How does a small protein grip a surface crowded with carboxylates? The site considered here, on a response regulator receiver domain-containing protein from Sediminibacterium, sets aspartates and glutamates beside a patch of leucines and threonines. Acidic groups are well solvated, so covering them and their nonpolar neighbours means paying for the water displaced.

The target sequence is: MPHTIKILLIEDDQDDIELLQETLRENGIDYELELIKDGGQVAGYLGNVREAPDVIVMDFNLPKIHGREILRDIRSATGFQHVPIVILSTSSATEDINYSYNQGASRYLIKPTTLAGIRNVVDVIVSLANEAGNENIVE

The starting design, a helical minibinder of 89 residues, is: MDPVLAGLERLRSRAKSPKVKRQLDLARLYYKRDPDGEVGRFLAYEVARALIVYALLRRRLSEDEAGERLDQMLERKLREFAEMARAAQ

The predicted pose of the binder on its target:
Amino acid sequence: MPHTIKILLIEDDQDDIELLQETLRENGIDYELELIKDGGQVAGYLGNVREAPDVIVMDFNLPKIHGREILRDIRSATGFQHVPIVILSTSSATEDINYSYNQGASRYLIKPTTLAGIRNVVDVIVSLANEAGNENIVE
Amino acid sequence: MDPVLAGLERLRSRAKSPKVKRQLDLARLYYKRDPDGEVGRFLAYEVARALIVYALLRRRLSEDEAGERLDQMLERKLREFAEMARAAQ
């Protein structure tokens, strides 16, 4: 049976949301998407969700709440410590990258400007979601 | 040709709204004045993303449907660009 990948997307730009959704669709990925457009709502989501996602994709450029706070909240929430987190950002600053990994991000990716780039982002998302599932299945 | 200028022309031919086409023509003029500045970099990203989204939409939508979605995407972003460009003069 094909595995439906549960993705939590934290992103406020509708065009970036559409870009990711269209790329997932084009690649034939079987997925369910939960969307949080307002970073201030993440803490409430973490406290009320019944089932953790397979992967979290997070825009680091959210205007009202820093991605640093959101990342810390996710990693301290019960049931979320092991969920892979993919950071998407326009920043290539070493301090942003280092902070993200230090706080438990799984990958930090620069927002792509090419079709090949966005396809690579989808490949990373799928790989992390499936690797976590495979590791949970004891051989 | 400059990839941003080429991209703007491709967006123009695909957009359906005369208003969006005029906004793209204005964006091209402002870009030529300062292609490497903050305003130029903003436009470069928006052009690239719009072309990618249009290409993906065309795999499942008609030219007219994809063009209408492109109009919706571009209208607010090009208005923002024009405001940035005027402030920079």

All structures and binding effects described here are computed predictions, and none has been measured.

At the start, the binder's helix 3 lays Ile52, Val53 and Leu56 across the region around target Leu19 and Leu115, while its Arg49, Arg59 and Arg60 pair with nearby acids. Helix 4 adds salt bridges from Arg69 and Lys77. Each round mutates the best design so far, called the reference, and is judged against it.

## Round 1: E46A/Q72A

The double mutation E46A/Q72A gives a predicted gain and becomes the reference. Binder Glu46, in helix 3, sits close to target Asp15, whereas Ala46 has no lasting contact. Position 72, in helix 4, has none with either side chain. Relief of charge repulsion is a plausible cause, though neither mutation is tested alone. Nearby, binder Tyr45 trades its hydrogen bond with target Asp16 for contact with Thr90, and binder Arg49 leaves target Asp13 and bonds to the Pro112 backbone.

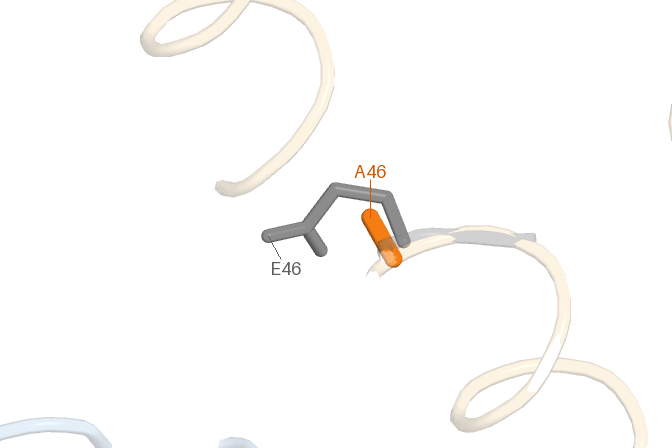
E46A, with no target residue near enough to draw; close-ups show old side chains in gray, new ones in orange and target residues in blue. The close-ups each come from a single predicted structure, whose polar contacts are dashed; the description keeps to bonds found in a majority of the models.

## Round 2: M73K

M73K is predicted to be harmful and is dropped. Binder Met73, in helix 4, rests against target Asp15. Lysine keeps that contact and adds salt bridges to Asp15 and Glu18, while binder Tyr45 and Arg49 revert to their starting partners. The new ion pairs may not repay the cost of desolvating their charges.

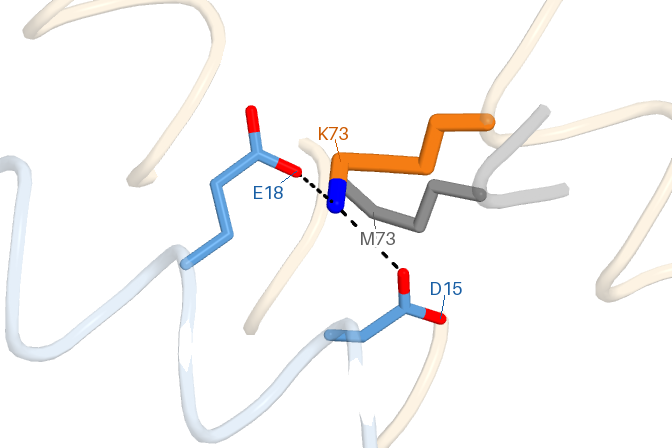
M73K beside target Asp15 and Glu18.

## Round 3: Y45T/R49F

Y45T/R49F brings a large predicted loss, so the reference stands. In helix 3, binder Tyr45 lies against target Thr90, Lys111 and Thr113. Binder Arg49 pairs with target Asp16, leans on Leu19 and hydrogen-bonds to the Pro112 backbone. The mutant cannot be placed reliably on the target, so its contacts are unknown. Threonine's shorter reach and phenylalanine's lack of charge could both contribute.

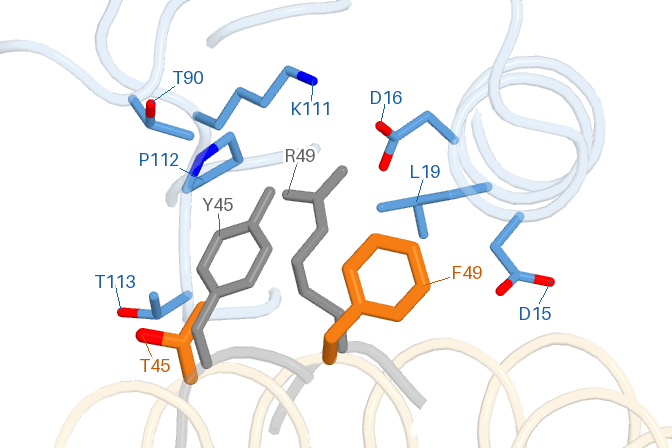
Y45T/R49F with target residues including Asp16, Leu19, Thr90, Lys111, Pro112 and Thr113.

## Round 4: L56Y/R76A

A large predicted loss follows L56Y/R76A, and neither mutation is kept. Binder Tyr56 meets the same target residues as leucine: Glu22, Thr23, Glu26 and Leu115. In helix 4, binder Ala76 gives up arginine's contact with target Gln14 and its salt bridge to Asp15, and binder Lys77 also parts from Asp15. The cause could be a crowded ring, lost charge pairing or both.

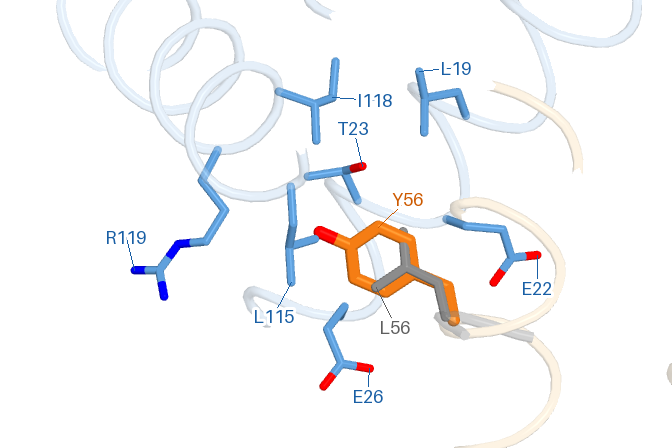
L56Y among target residues including Glu22, Thr23, Glu26 and Leu115.

## Round 5: L56A

L56A is predicted to be very harmful and is discarded. Where binder Leu56 spans target Glu22, Thr23, Glu26 and Leu115, alanine only grazes Glu26. Binder Leu57 and Arg69 also lose hold of target Glu22. Leucine's bulk probably fills a space between the target helices and steadies the neighbouring contacts.

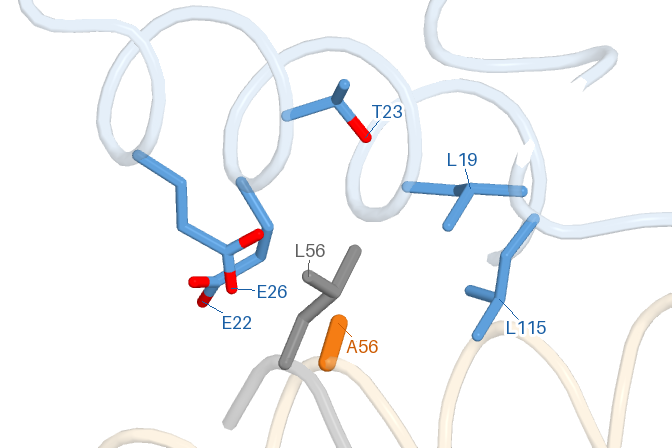
L56A with target Leu19, Glu22, Thr23, Glu26 and Leu115.

## Round 6: R49M

R49M yields a predicted loss, and arginine stays. Binder Met49 touches target Asp15 but reproduces none of arginine's links to Asp16, Leu19 and the Pro112 backbone. Methionine is long and flexible, yet it has no charge and donates no side-chain hydrogen bond, which suggests that the guanidinium group matters here.

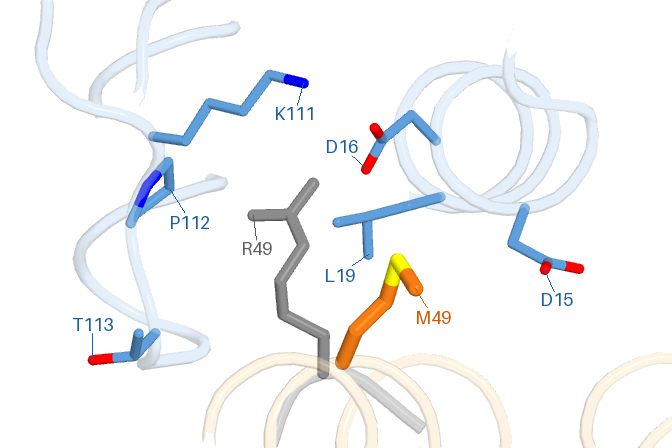
R49M near target residues including Asp15, Asp16, Leu19 and Pro112.

## Round 7: G67H

G67H is predicted to be helpful and joins the reference. Neither glycine nor histidine at this helix 4 position stays in touch with the target. Elsewhere, binder Tyr45 moves from target Thr90 to Asp16, and binder Arg49 exchanges its bond to target Pro112 for a salt bridge with Asp13. Similar shifts accompany the loss in round 2, so the contacts do not explain the gain. Replacing a flexible glycine may stabilize the helix.

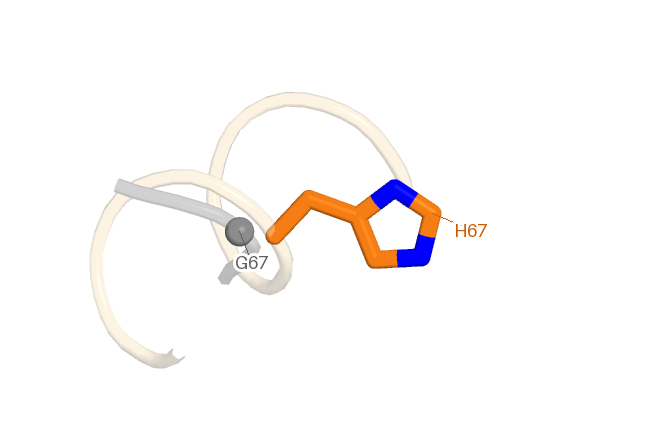
G67H, with no target residue within drawing distance.

## Round 8: A48I

With A48I the result is a predicted loss, and the reference keeps alanine. Both side chains sit against target Thr113 from the binder's helix 3, so the contacts offer no explanation. A bulky, beta-branched residue may fit awkwardly where a methyl group already reaches the target.

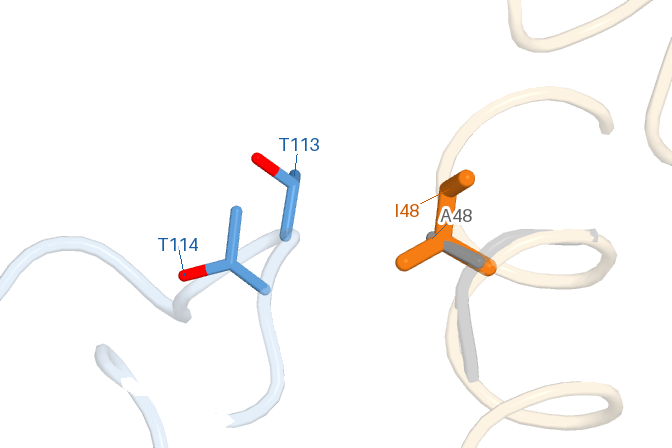
A48I next to target Thr113 and Thr114.

## Round 9: R60Q

R60Q produces a large predicted loss and is set aside. Binder Arg60, in helix 3, forms a salt bridge with target Glu22 despite lying near the positive Arg25. Glutamine merely brushes target Arg25 and Glu26. Removing the charge ends both attraction and repulsion, and the attraction appears to be worth much more.

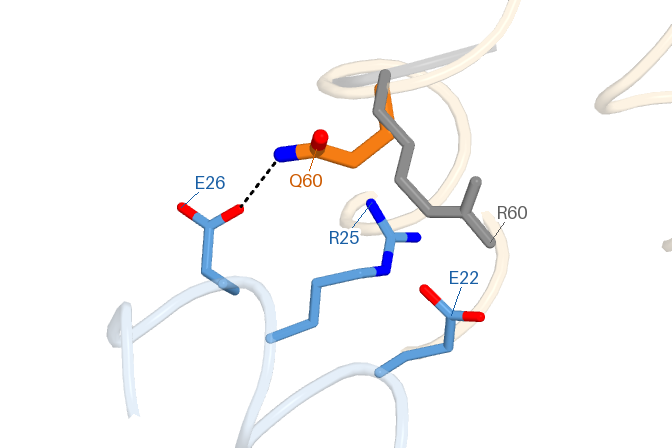
R60Q with target Glu22, Arg25 and Glu26.

## Round 10: I52R

I52R is predicted to be severely harmful, leaving the reference unchanged. Binder Ile52 nestles against target Leu19, Thr114 and Leu115, while the arginine variant has no dependable modelled placement. The site is acidic overall, but this part is largely nonpolar, and burying a long, charged side chain here is probably costly.

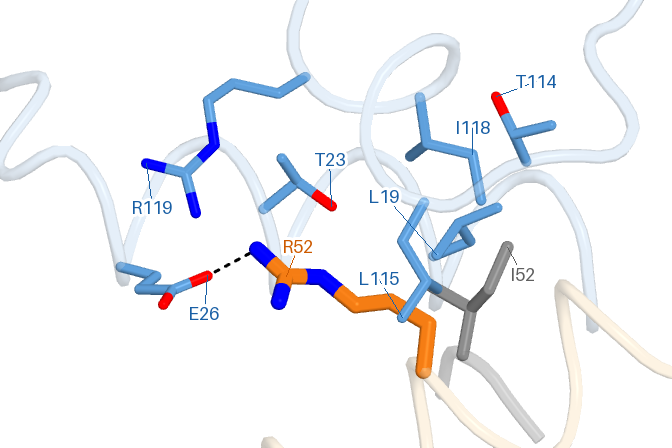
I52R amid target residues including Leu19, Thr114, Leu115 and Ile118.

## Round 11: V53M

V53M delivers a predicted gain and is carried forward. Binder Val53 reaches only target Leu19, whereas methionine also lies along Glu18 and Glu22. Glutamate has methylene groups beneath its charged tip, and a flexible nonpolar chain may benefit from covering them. Binder Tyr45 also regains target Thr90, and binder Arg49 returns to the target's Pro112 backbone while releasing Asp13 and Asp15.

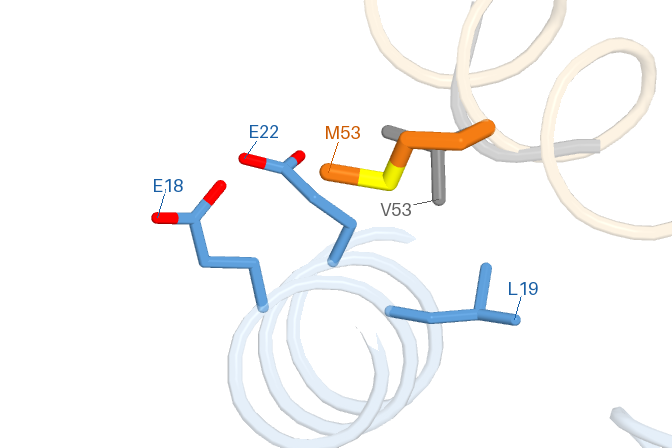
V53M alongside target Glu18, Leu19 and Glu22.

## Round 12: Y45Q

Y45Q leads to a predicted loss and is not adopted. Binder Tyr45 covers target Thr90, Lys111 and Thr113, but glutamine retains only Thr113. This mutation isolates position 45, and it suggests that a broad aromatic ring spans these target loops better than a slender amide does.

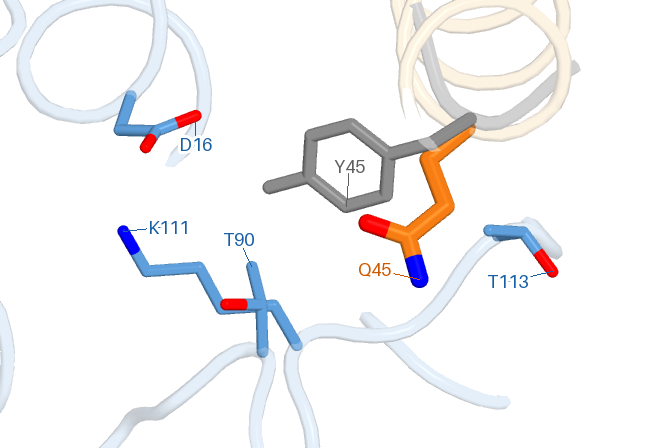
Y45Q with target Asp16, Thr90, Lys111 and Thr113.

## Round 13: K77Y

For K77Y the predicted loss is large, and lysine remains. Binder Lys77 forms salt bridges with target Asp13 and Asp15. Tyrosine still touches Asp15 and hydrogen-bonds to it, but cannot form an ion pair. Binder Arg49 also slips from target Leu19 and Pro112 toward Asp13. Lost charge and added bulk are both candidate causes, which this round alone cannot separate.

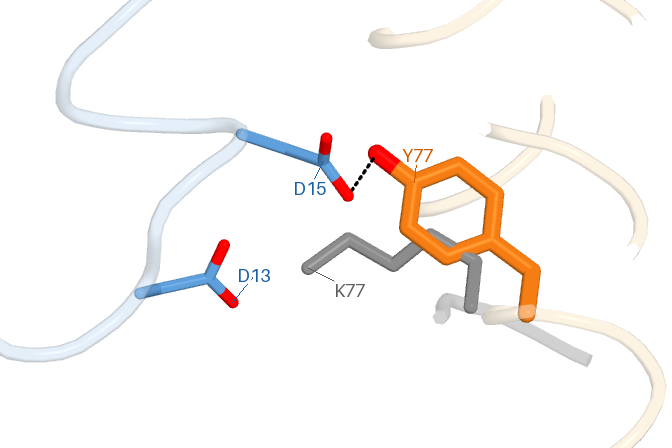
K77Y beside target Asp13 and Asp15.

## Round 14: Y45D/R49Q

Y45D/R49Q is predicted to be strongly harmful and is rejected. Binder Asp45 holds none of tyrosine's contacts with the target loops. Binder Gln49 offers only a hydrogen bond to target Asp16, in place of arginine's salt bridge and its links to Leu19 and Pro112. Together the mutations remove packing and make the binder more negative beside an acidic surface, though their separate shares are unknown.

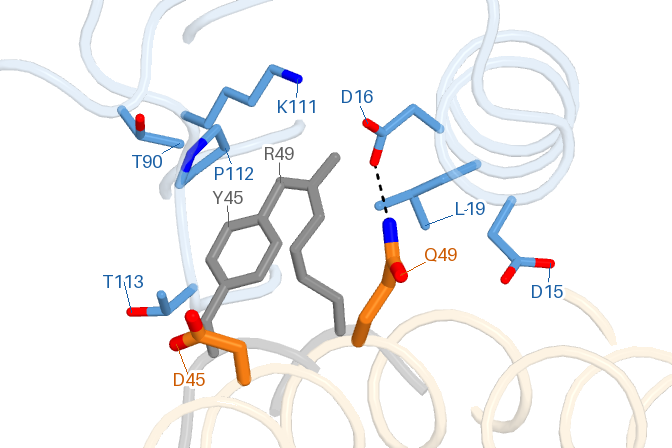
Y45D/R49Q with target residues including Asp16, Leu19, Thr90, Lys111, Pro112 and Thr113.

## Round 15: K77M

K77M is predicted to be harmless, with no clear change, so the reference keeps lysine. Binder Met77 loses the salt bridges to target Asp13 and Asp15 and makes no persistent contact. Binder Arg49 picks up both acids, perhaps compensating. Since the charge at position 77 is dispensable here, the loss with tyrosine more likely reflects the ring's size or rigidity.

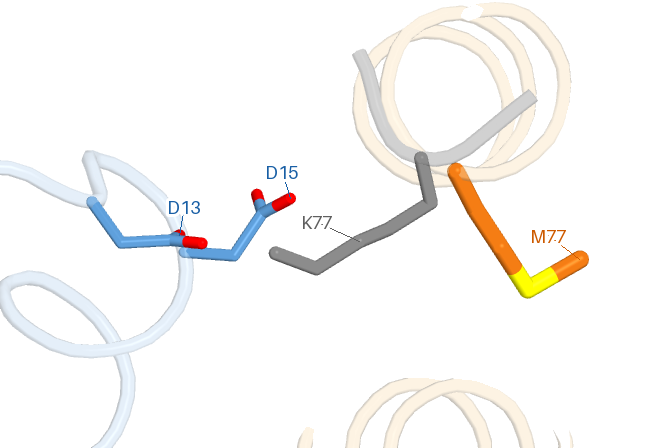
K77M beside target Asp13 and Asp15.

## Round 16: I52V/R76E

I52V/R76E incurs a large predicted loss and goes no further. Binder Val52, though smaller than isoleucine, still meets target Thr114 and Leu115. Binder Glu76 loses arginine's contact with target Gln14 and its salt bridges to Asp15 and Glu18. Reversing a charge beside these acids is a likely culprit, but looser packing at position 52 cannot be excluded.

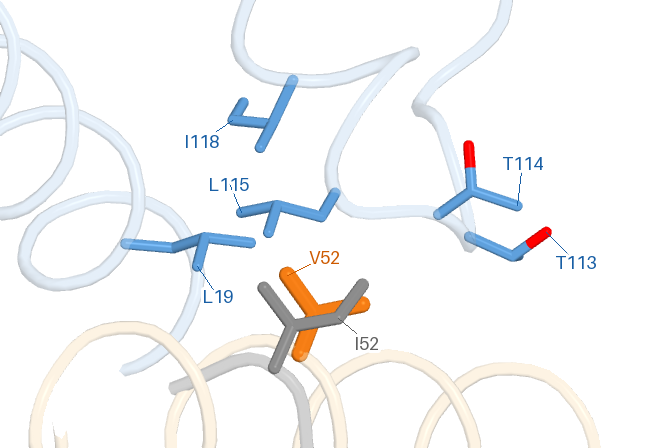
I52V with target Leu19, Thr113, Thr114, Leu115 and Ile118.

## Round 17: L57H

L57H is predicted to be very harmful, and leucine is retained. Binder Leu57, in helix 3, rests on target Glu22, whereas histidine hydrogen-bonds to Glu18 instead. Binder Met53, Leu56 and Arg60 lose their packing against target Glu22, Glu26 and Arg25, respectively. The new hydrogen bond seems a poor exchange for close fit along this stretch of helix.

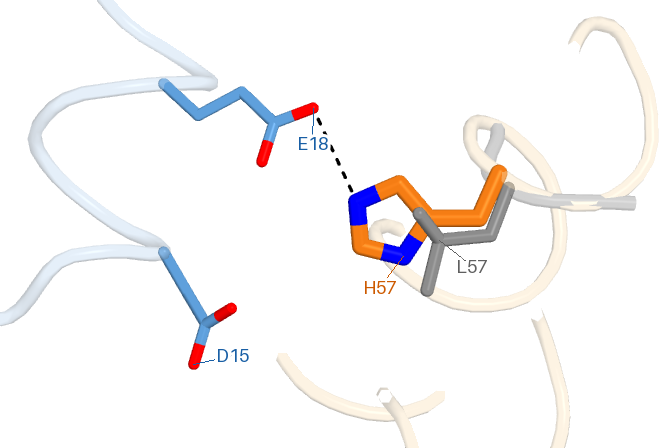
L57H with target Asp15 and Glu18, the old binder superimposed on the new pose.

## What the target asks of a binder

The best design overall is the reference from round 11, carrying E46A/V53M/G67H/Q72A. It shows a large predicted gain over the start, and its interface is modelled with confidence.

Its sequence is: MDPVLAGLERLRSRAKSPKVKRQLDLARLYYKRDPDGEVGRFLAYAVARALIMYALLRRRLSEDEAHERLDAMLERKLREFAEMARAAQ

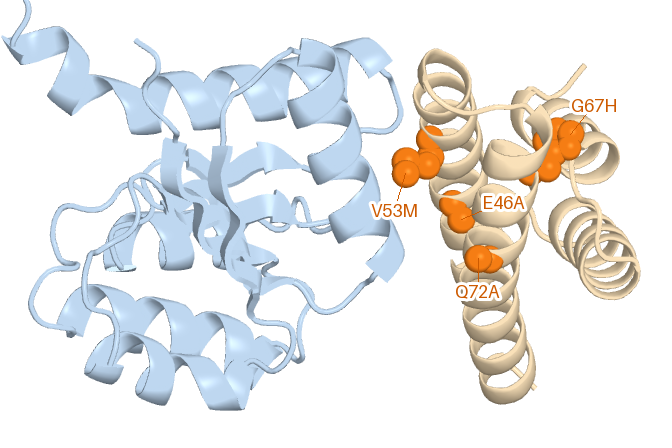
The final complex, with the target in pale blue, the binder in pale orange and side chains that differ from the start as orange spheres.

The predictions favor a nonpolar strip along the binder's helix 3. Ile52 sits against target Thr114 and Leu115, while Met53, Leu56 and Leu57 cover the target helix from Glu18 to Glu26. This strip appears to need sizeable, uncharged side chains, and arginine at 52, alanine at 56 and histidine at 57 are all strongly disfavored. Toward the target loops, the binder fares better with an aromatic Tyr45 and a small Ala48.

Around the strip, the predictions favor well-placed arginines: binder Arg49 by target Asp16 and the Pro112 backbone, and binder Arg60 by target Glu22. Binder Arg76 may belong with them, although it changes only alongside other mutations. Acidic residues at binder positions 45, 46 and 76 look best avoided, again on evidence from paired mutations. Away from the interface, histidine is preferred to glycine at binder position 67.

Positive charge is not rewarded everywhere, since binder position 73 prefers methionine to lysine, and position 77 accepts either but not tyrosine. On this acidic site, the predictions favor preserving close nonpolar packing and the key arginines over simply adding salt bridges.